# Reading a minibinder interface on methylglyoxal synthase

The surface this binder covers on bacterial methylglyoxal synthase is mostly helical, with a short stretch of loop and a mixture of nonpolar and charged side chains. The binder is a helical protein of 66 residues. Every structure and binding effect described here is a computed prediction, with no measurement behind it.

Target sequence: MGKTVKMSSKKRIALIAHDRMKKDLAEWVLFNKGTLSKHELFATGTTGAMIEEITGLKVTKFKSGPLGGDQQIGAKIAEGEIDILIFFWDPLEPLAHDVDIKALIRLATVYNIPVAINRSTADFLISSPLMHGEYEKIQPDYETQLSRRIQQVISESE

Starting binder: QNEYYKKYGSEKFLKRLEKVFEELLEEGVFAGAIYALIKKVAGKNKELFEVAKNQLIKAYKKYLER

In silico complex, binder last:
């Protein structure tokens, strides 16, 4: 089973794009500025800077951690600090430093956060009445299973 | 018991931690999520947190080189 987790009415939205999709993401944010201005926006430094320049919206930028800025988004999702993920990935020519789409989709599934991986899905998501109130999601129990694998190694050292 | 060795410093333990992180990365678990799980598992145990963090960084560097 899972547990119930509440999203507040002001959503925390992570904005991620592969390098060649960053302008498309920023233009999508500009097009939806009216709705997005009511929420809290998060991105990596480069993506966040581009969005701020094009749209004028404030974007909280993830600091580099020991694993890099994109991995900080994953940490925030796992800590329950991101409600919605907008991720414009490059289906044709992703670069070596671009975030791993399979890993990020798995993460969003583990924590049952709404995810849009293209513009059309993002349009449907942002238009939802659920953007305007609290939402109760059921978070599956996948996190416990992953944690046990780490805990098993620790306990076996004892 | 040998007091010269810290609980979390044995070569065997370090390699097993690195191995489980390598396996999680190969299965597609996001490195940042593993980092967050390490924080949860370690709790207030700073020594365990630092050791596990270092092993994750080692595993992640290998993962990126493949």
């Amino acid at each position: 089973m899972g547990k119930t987790v509440k999203m507040s009415s002001k959503k925390r939205i992570a904005l991620i794009a592969h390098d060649r999709m960053k302008k498309d993401l920023a233009e999508w944010v500009l097009f939806n500025k009216g709705t997005l201005s009511k929420h809290e926006l998060f991105a990596t430094g480069t993506t966040g800077a581009m969005i701020e320049e094009i749209t004028g919206l404030k974007v909280t930028k993830f600091k580099s951690g020991p694993l890099g800025g994109d991995q900080q988004i994953g940490a925030k999702i796992a800590e329950g600090e991101i409600d919605i993920l907008i991720f414009f990935w490059d289906p044709l020519e992703p670069l070596a430093h671009d975030v791993d789409i399979k890993a990020l989709i798995r993460l969003a599934t583990v924590y049952n956060i709404p995810v849009a991986i293209n513009r059309s899905t993002a349009d449907f998501l942002i238009s939802s009445p659920l953007m305007h109130g609290e939402y109760e999601k059921i978070q599956p129990d996948y996190e416990t299973q992953l944690s046990r694998r780490i805990q098993q190694v620790i306990s076996e050292s004892e | 018991q040998n007091e010269y060795y810290k609980k979390y410093g044995s070569e065997k333990f370090l390699k097993r931690l690195e191995k489980v992180f390598e396996e999680l990365l190969e299965e597609g678990v996001f490195a940042g999520a593993i980092y967050a799980l390490i924080k949860k598992v370690a709790g207030k145990n700073k020594e365990l947190f630092e050791v596990a963090k270092n092993q994750l960084i080692k595993a992640y560097k290998k993962y990126l080189e493949r």

Each step mutates the working design, the best so far, and is compared with it. Residues named here with numbers of 66 or higher belong to the target, and the rest belong to the binder.

## Step 1: Tyr35 to Val

Changing Tyr35 to Val is expected to hurt. The tyrosine, in helix 3, rests against the target's Pro66 and Leu67. Valine may be too short to cover that loop, but the mutant cannot be placed reliably on the target, so its contacts are unknown.

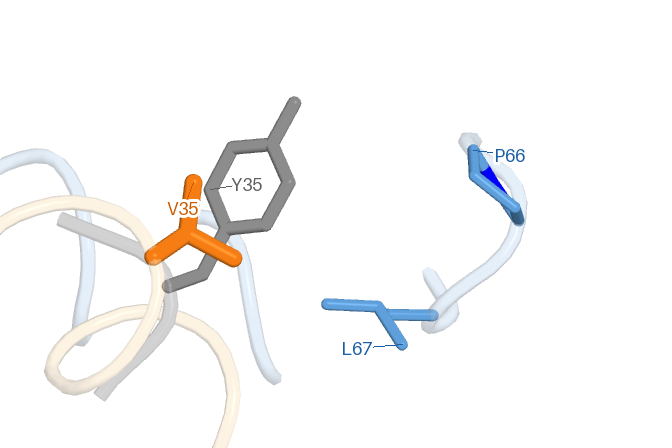
Tyr35 to Val beside target Pro66 and Leu67, with the old side chain gray, the new one orange and target residues blue. Only one of the repeated predictions is pictured each time, with dashes for its possible hydrogen bonds; the text follows the consensus of the predictions, so the two can differ.

## Step 2: Phe30 to His, Val41 to Ile

Together, Phe30 to His and Val41 to Ile leave the ranking about level. In a binder loop, histidine adds a hydrogen bond to target Gln71 but gives up phenylalanine's contacts with Asp70, Gly74 and Val99. Ile41 meets target Ile150 and Gln151, which valine only grazes. Gains and losses may cancel, and neither mutation is kept.

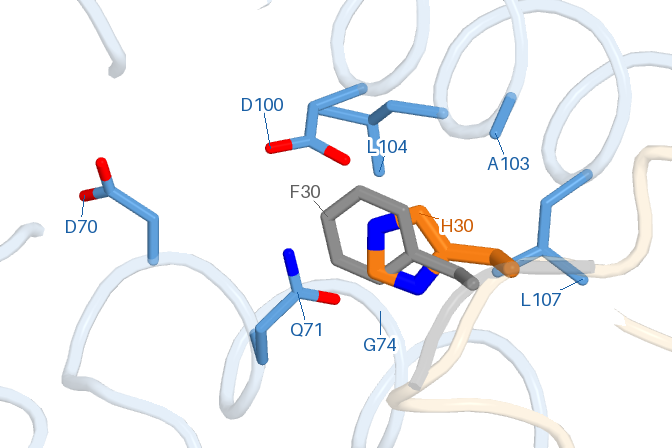
Phe30 to His among target residues including Gln71, Ala103 and Leu107.

## Step 3: Leu17 to Met

Leu17 to Met makes little predicted difference. Either side chain lies against target Val153 from helix 2, suggesting that both supply adequate nonpolar surface. Leucine stays.

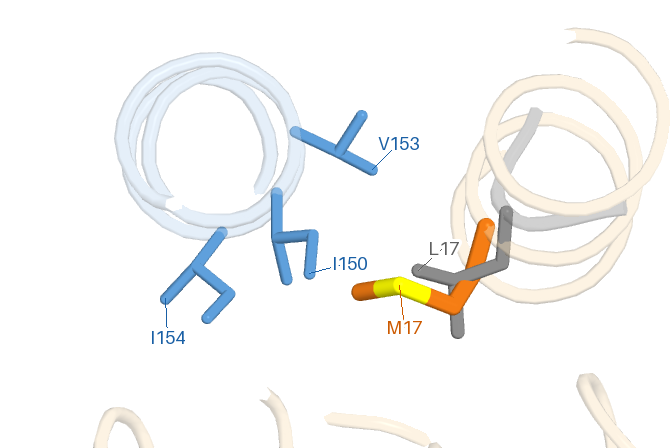
Leu17 to Met near target Ile150, Val153 and Ile154.

## Step 4: Val41 to His

Val41 to His ranks lower. The larger side chain reaches from helix 3 to target Ile150 and Gln151, while binder Phe13 loses Ile154 and Val29 loses Leu146. A polar ring may fit poorly beside this largely nonpolar face.

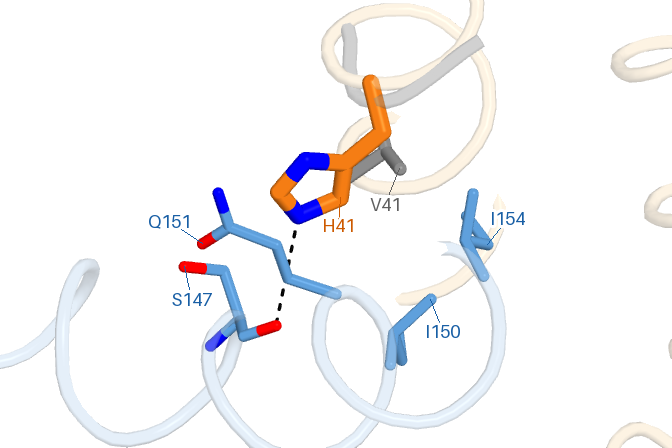
Val41 to His beside target Ser147, Ile150, Gln151 and Ile154.

## Step 5: Phe13 to Tyr

With Phe13 to Tyr, the design is predicted to bind worse. Phenylalanine in helix 2 covers target Val153, Ile154 and Ser157. Tyrosine keeps only Ile154 and hydrogen-bonds to its backbone, a bond that apparently fails to repay the lost packing.

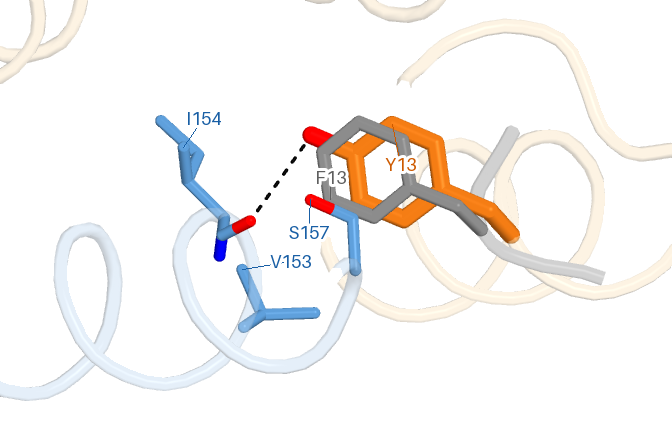
Phe13 to Tyr beside target Val153, Ile154 and Ser157.

## Step 6: Leu24 to Ile, Ala33 to Trp

Leu24 to Ile with Ala33 to Trp comes out ahead in the prediction, and both enter the working design. Ala33 in helix 3 hardly reaches the target, whereas tryptophan spans Leu107, Val110, Tyr111, Glu143 and Leu146 and hydrogen-bonds to Tyr111. In helix 2, Ile24 keeps target Arg149 and trades Ile150 for Leu146. Filling empty space with a broad ring is the likelier explanation, although neither mutation is tested alone.

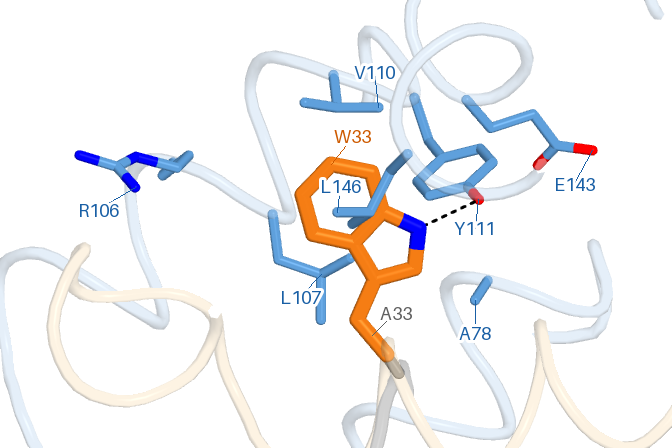
Ala33 to Trp among target residues including Leu107, Val110, Tyr111 and Leu146.

## Step 7: Tyr35 to Ile, Ala36 to Val

The predicted effect of Tyr35 to Ile plus Ala36 to Val is negative. Position 35 still touches target Leu67, and position 36 extends its reach from Ala75 to include Ala78 and Glu79. However, binder Lys40 loses its hydrogen bond to the Ala78 backbone. Both new side chains branch close to the backbone, which may strain helix 3.

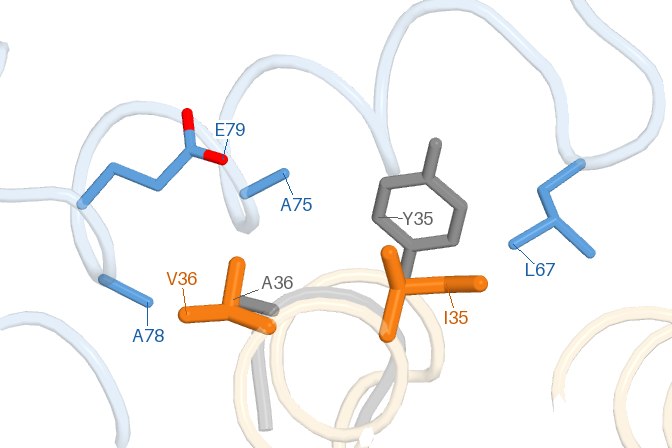
Tyr35 to Ile and Ala36 to Val near target Leu67, Ala75, Ala78 and Glu79.

## Step 8: Val41 to Ile

Val41 to Ile, now on its own, ranks higher and is carried forward. An extra carbon turns glancing contact into packing against target Ser147 and Ile150, and binder Ile24 and Leu37 also gain Ile150. This suggests a tighter nonpolar cluster. In step 2, His30 or the different surroundings may have obscured the benefit.

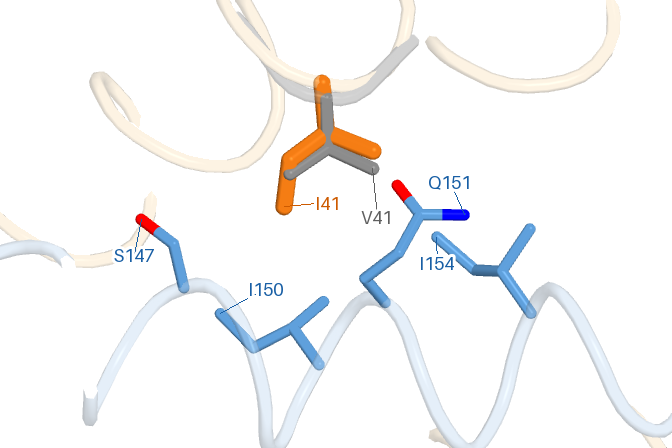
Val41 to Ile beside target Ser147, Ile150, Gln151 and Ile154.

## Step 9: Glu27 to Leu, Leu48 to Val

Glu27 to Leu with Leu48 to Val falls far behind in the prediction. Position 27, in helix 2, retains its backbone hydrogen bond to target Arg106, but uncharged leucine cannot keep the salt bridge with Arg149. Position 48, in helix 4, still meets target Ile154. The lost charge pair is a plausible cost, even though binder Glu23 now pairs with Arg149, and the shorter valine may contribute.

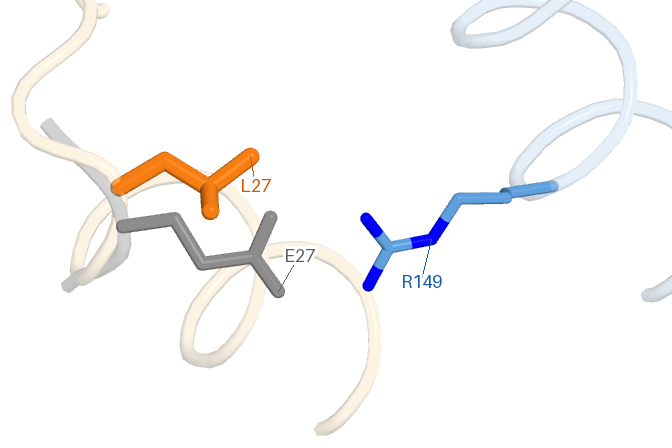
Glu27 to Leu beside target Arg149.

## Step 10: Glu22 to Tyr

Glu22 to Tyr ranks about the same and is not adopted. Neither side chain at this helix 2 position makes lasting contact with the target, which probably explains the tolerance.

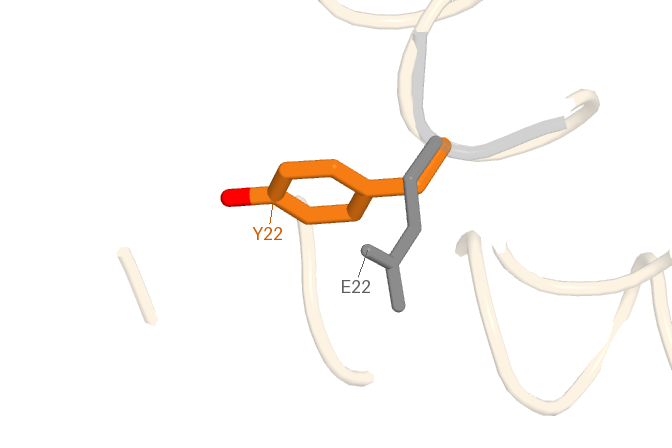
Glu22 to Tyr, with no target residue close enough to draw.

## Step 11: Ile24 to Asn, Ile57 to Thr

Combining Ile24 to Asn and Ile57 to Thr is expected to hurt badly. Ile24 lies against target Leu146, Arg149 and Ile150, while Ile57 in helix 4 covers Pro66. Polar replacements could weaken both patches, but the mutant has no dependable modelled position from which to judge.

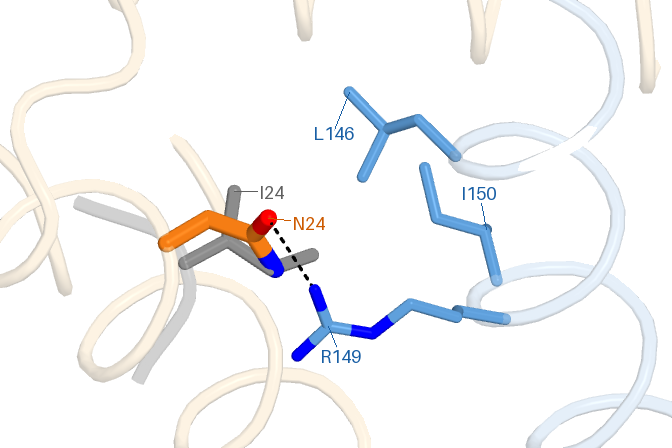
Ile24 to Asn near target Leu146, Arg149 and Ile150.

## Step 12: Gly9 to Thr

The predicted effect of Gly9 to Thr is roughly neutral. This helix 1 position has no consistent target contact before or after. Binder Trp33 loses touch with target Arg106 at no evident cost, and glycine stays.

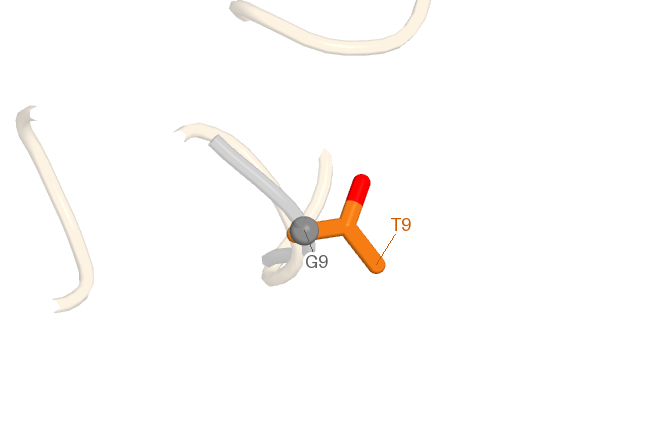
Gly9 to Thr, with no target residue within drawing range.

## Step 13: Phe21 to Met, Leu48 to Val

Phe21 to Met paired with Leu48 to Val ranks lower. The ring in helix 2 sits against target Ile150, which methionine only brushes, and binder Leu37 loses Ile150 too. Val48 keeps target Ile154. Poorer coverage of Ile150 may be responsible, though Val48 also appears in step 9 and cannot be cleared.

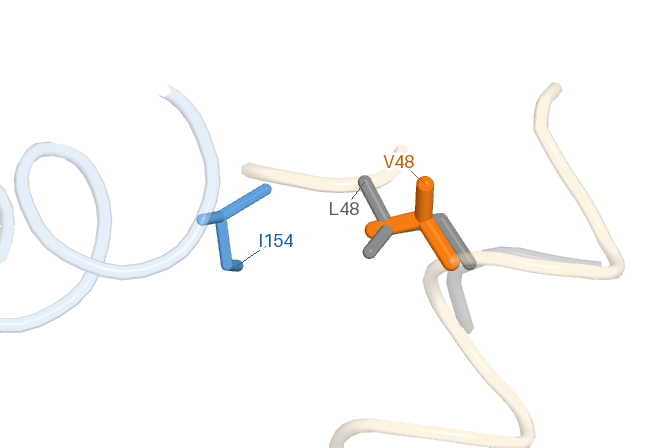
Leu48 to Val beside target Ile154.

## Step 14: Gln1 to Ser, Glu18 to Lys, Phe30 to Asn

With Gln1 to Ser, Glu18 to Lys and Phe30 to Asn, the design is predicted to bind better, and all three are kept. Asn30 hydrogen-bonds to target Gln71 and retains Ala103 and Leu107, while shedding the ring's other packing. Binder Leu56 also gains target Leu67. A compact polar residue may suit this loop. Positions 1 and 18 make no stable target contact in either form, but indirect contributions remain possible.

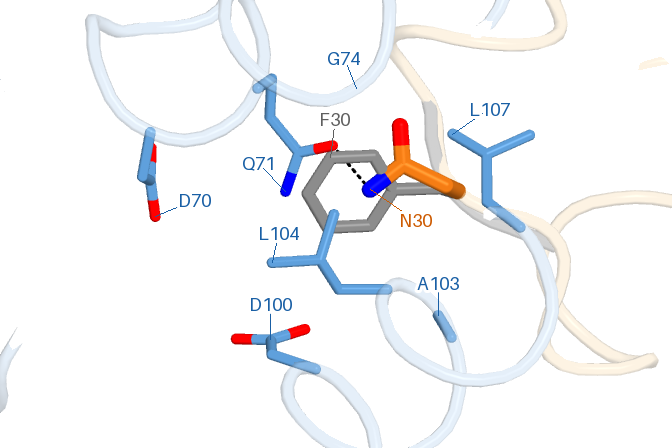
Phe30 to Asn among target residues including Gln71, Ala103 and Leu107.

## Step 15: Asn2 to Asp, Gly9 to Thr

Asn2 to Asp with Gly9 to Thr leaves the prediction essentially unchanged. Both sit in helix 1 without engaging the target before or after, and neither is retained.

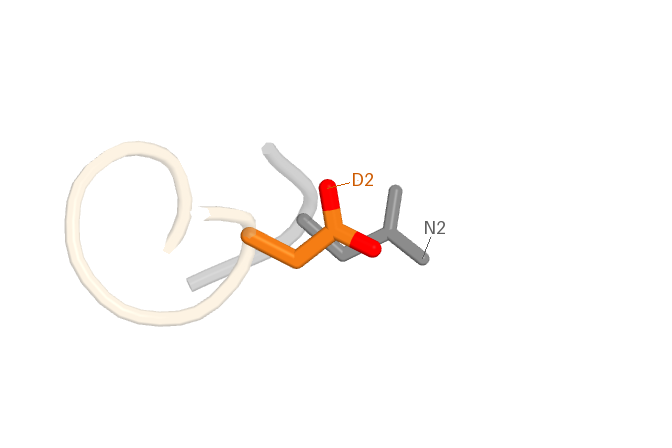
Asn2 to Asp, with no target residue near enough to show.

## Step 16: Gly32 to Pro

Gly32 to Pro ranks far lower. Near the start of helix 3, the glycine backbone hydrogen-bonds to target Gln71. Proline, which has no amide hydrogen, loses that bond. The bonds from binder Asn30 to Gln71 and Glu27 to Arg106 also disappear, suggesting that the rigid ring displaces the surrounding segment.

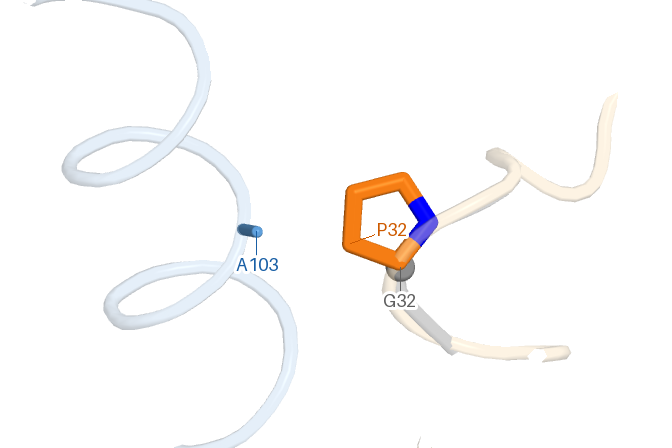
Gly32 to Pro near target Ala103, with the old binder laid onto the new pose.

## Step 17: Arg16 to His, Ile24 to Asp, Val29 to Phe

The predicted effect of Arg16 to His, Ile24 to Asp and Val29 to Phe is strongly negative. His16 in helix 2 replaces a salt bridge to target Glu156 with a hydrogen bond and touches Val153. In the loop, Phe29 reaches target Arg106 and Leu146, which valine only skims. Asp24 abandons nonpolar packing for a salt bridge with target Arg149, which gains binder Glu23 but loses Glu27. A charge beside Leu146 and Ile150 may be costly, echoing step 11, but neither step isolates position 24.

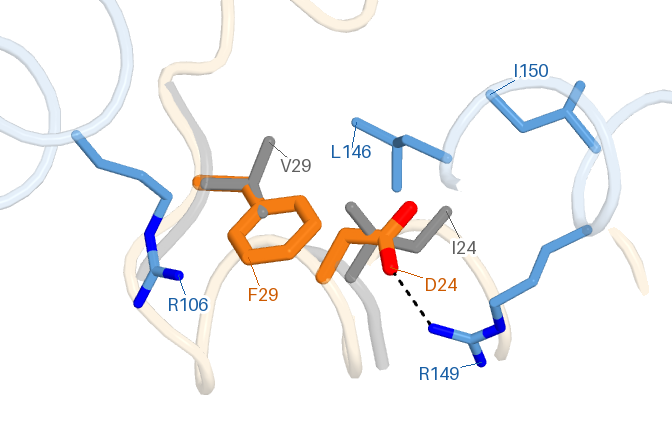
Ile24 to Asp and Val29 to Phe near target Arg106, Leu146, Arg149 and Ile150.

## What this target wants from a binder

The best design comes from step 14 and ranks far higher than the start, with a confidently predicted interface. It carries Gln1 to Ser, Glu18 to Lys, Leu24 to Ile, Phe30 to Asn, Ala33 to Trp and Val41 to Ile.

Final binder: SNEYYKKYGSEKFLKRLKKVFEEILEEGVNAGWIYALIKKIAGKNKELFEVAKNQLIKAYKKYLER

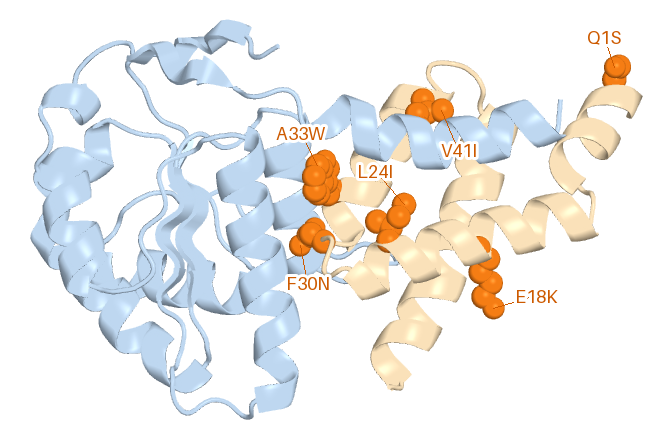
The final complex, with the target pale blue, the binder pale orange and side chains that differ from the start as orange spheres.

The predictions favor nonpolar coverage of target Leu146, Ile150, Val153 and Ile154. The binder supplies it with phenylalanine at 13 and 21, isoleucine at 24 and 41, leucine at 48, and leucine or methionine at 17. They also favor designs with tryptophan at 33, reaching target Tyr111, and tyrosine at 35, against Leu67.

Around target Gln71, the preferred arrangement is a small hydrogen-bonding side chain at 30 and an available backbone at Gly32. An acidic residue at 27 complements target Arg149.

The clearest changes to avoid are proline at 32, valine at 35, histidine at 41 and tyrosine at 13. Evidence from combined mutations also argues against polar residues at 24, removing the charge at 27 and shortening Leu48.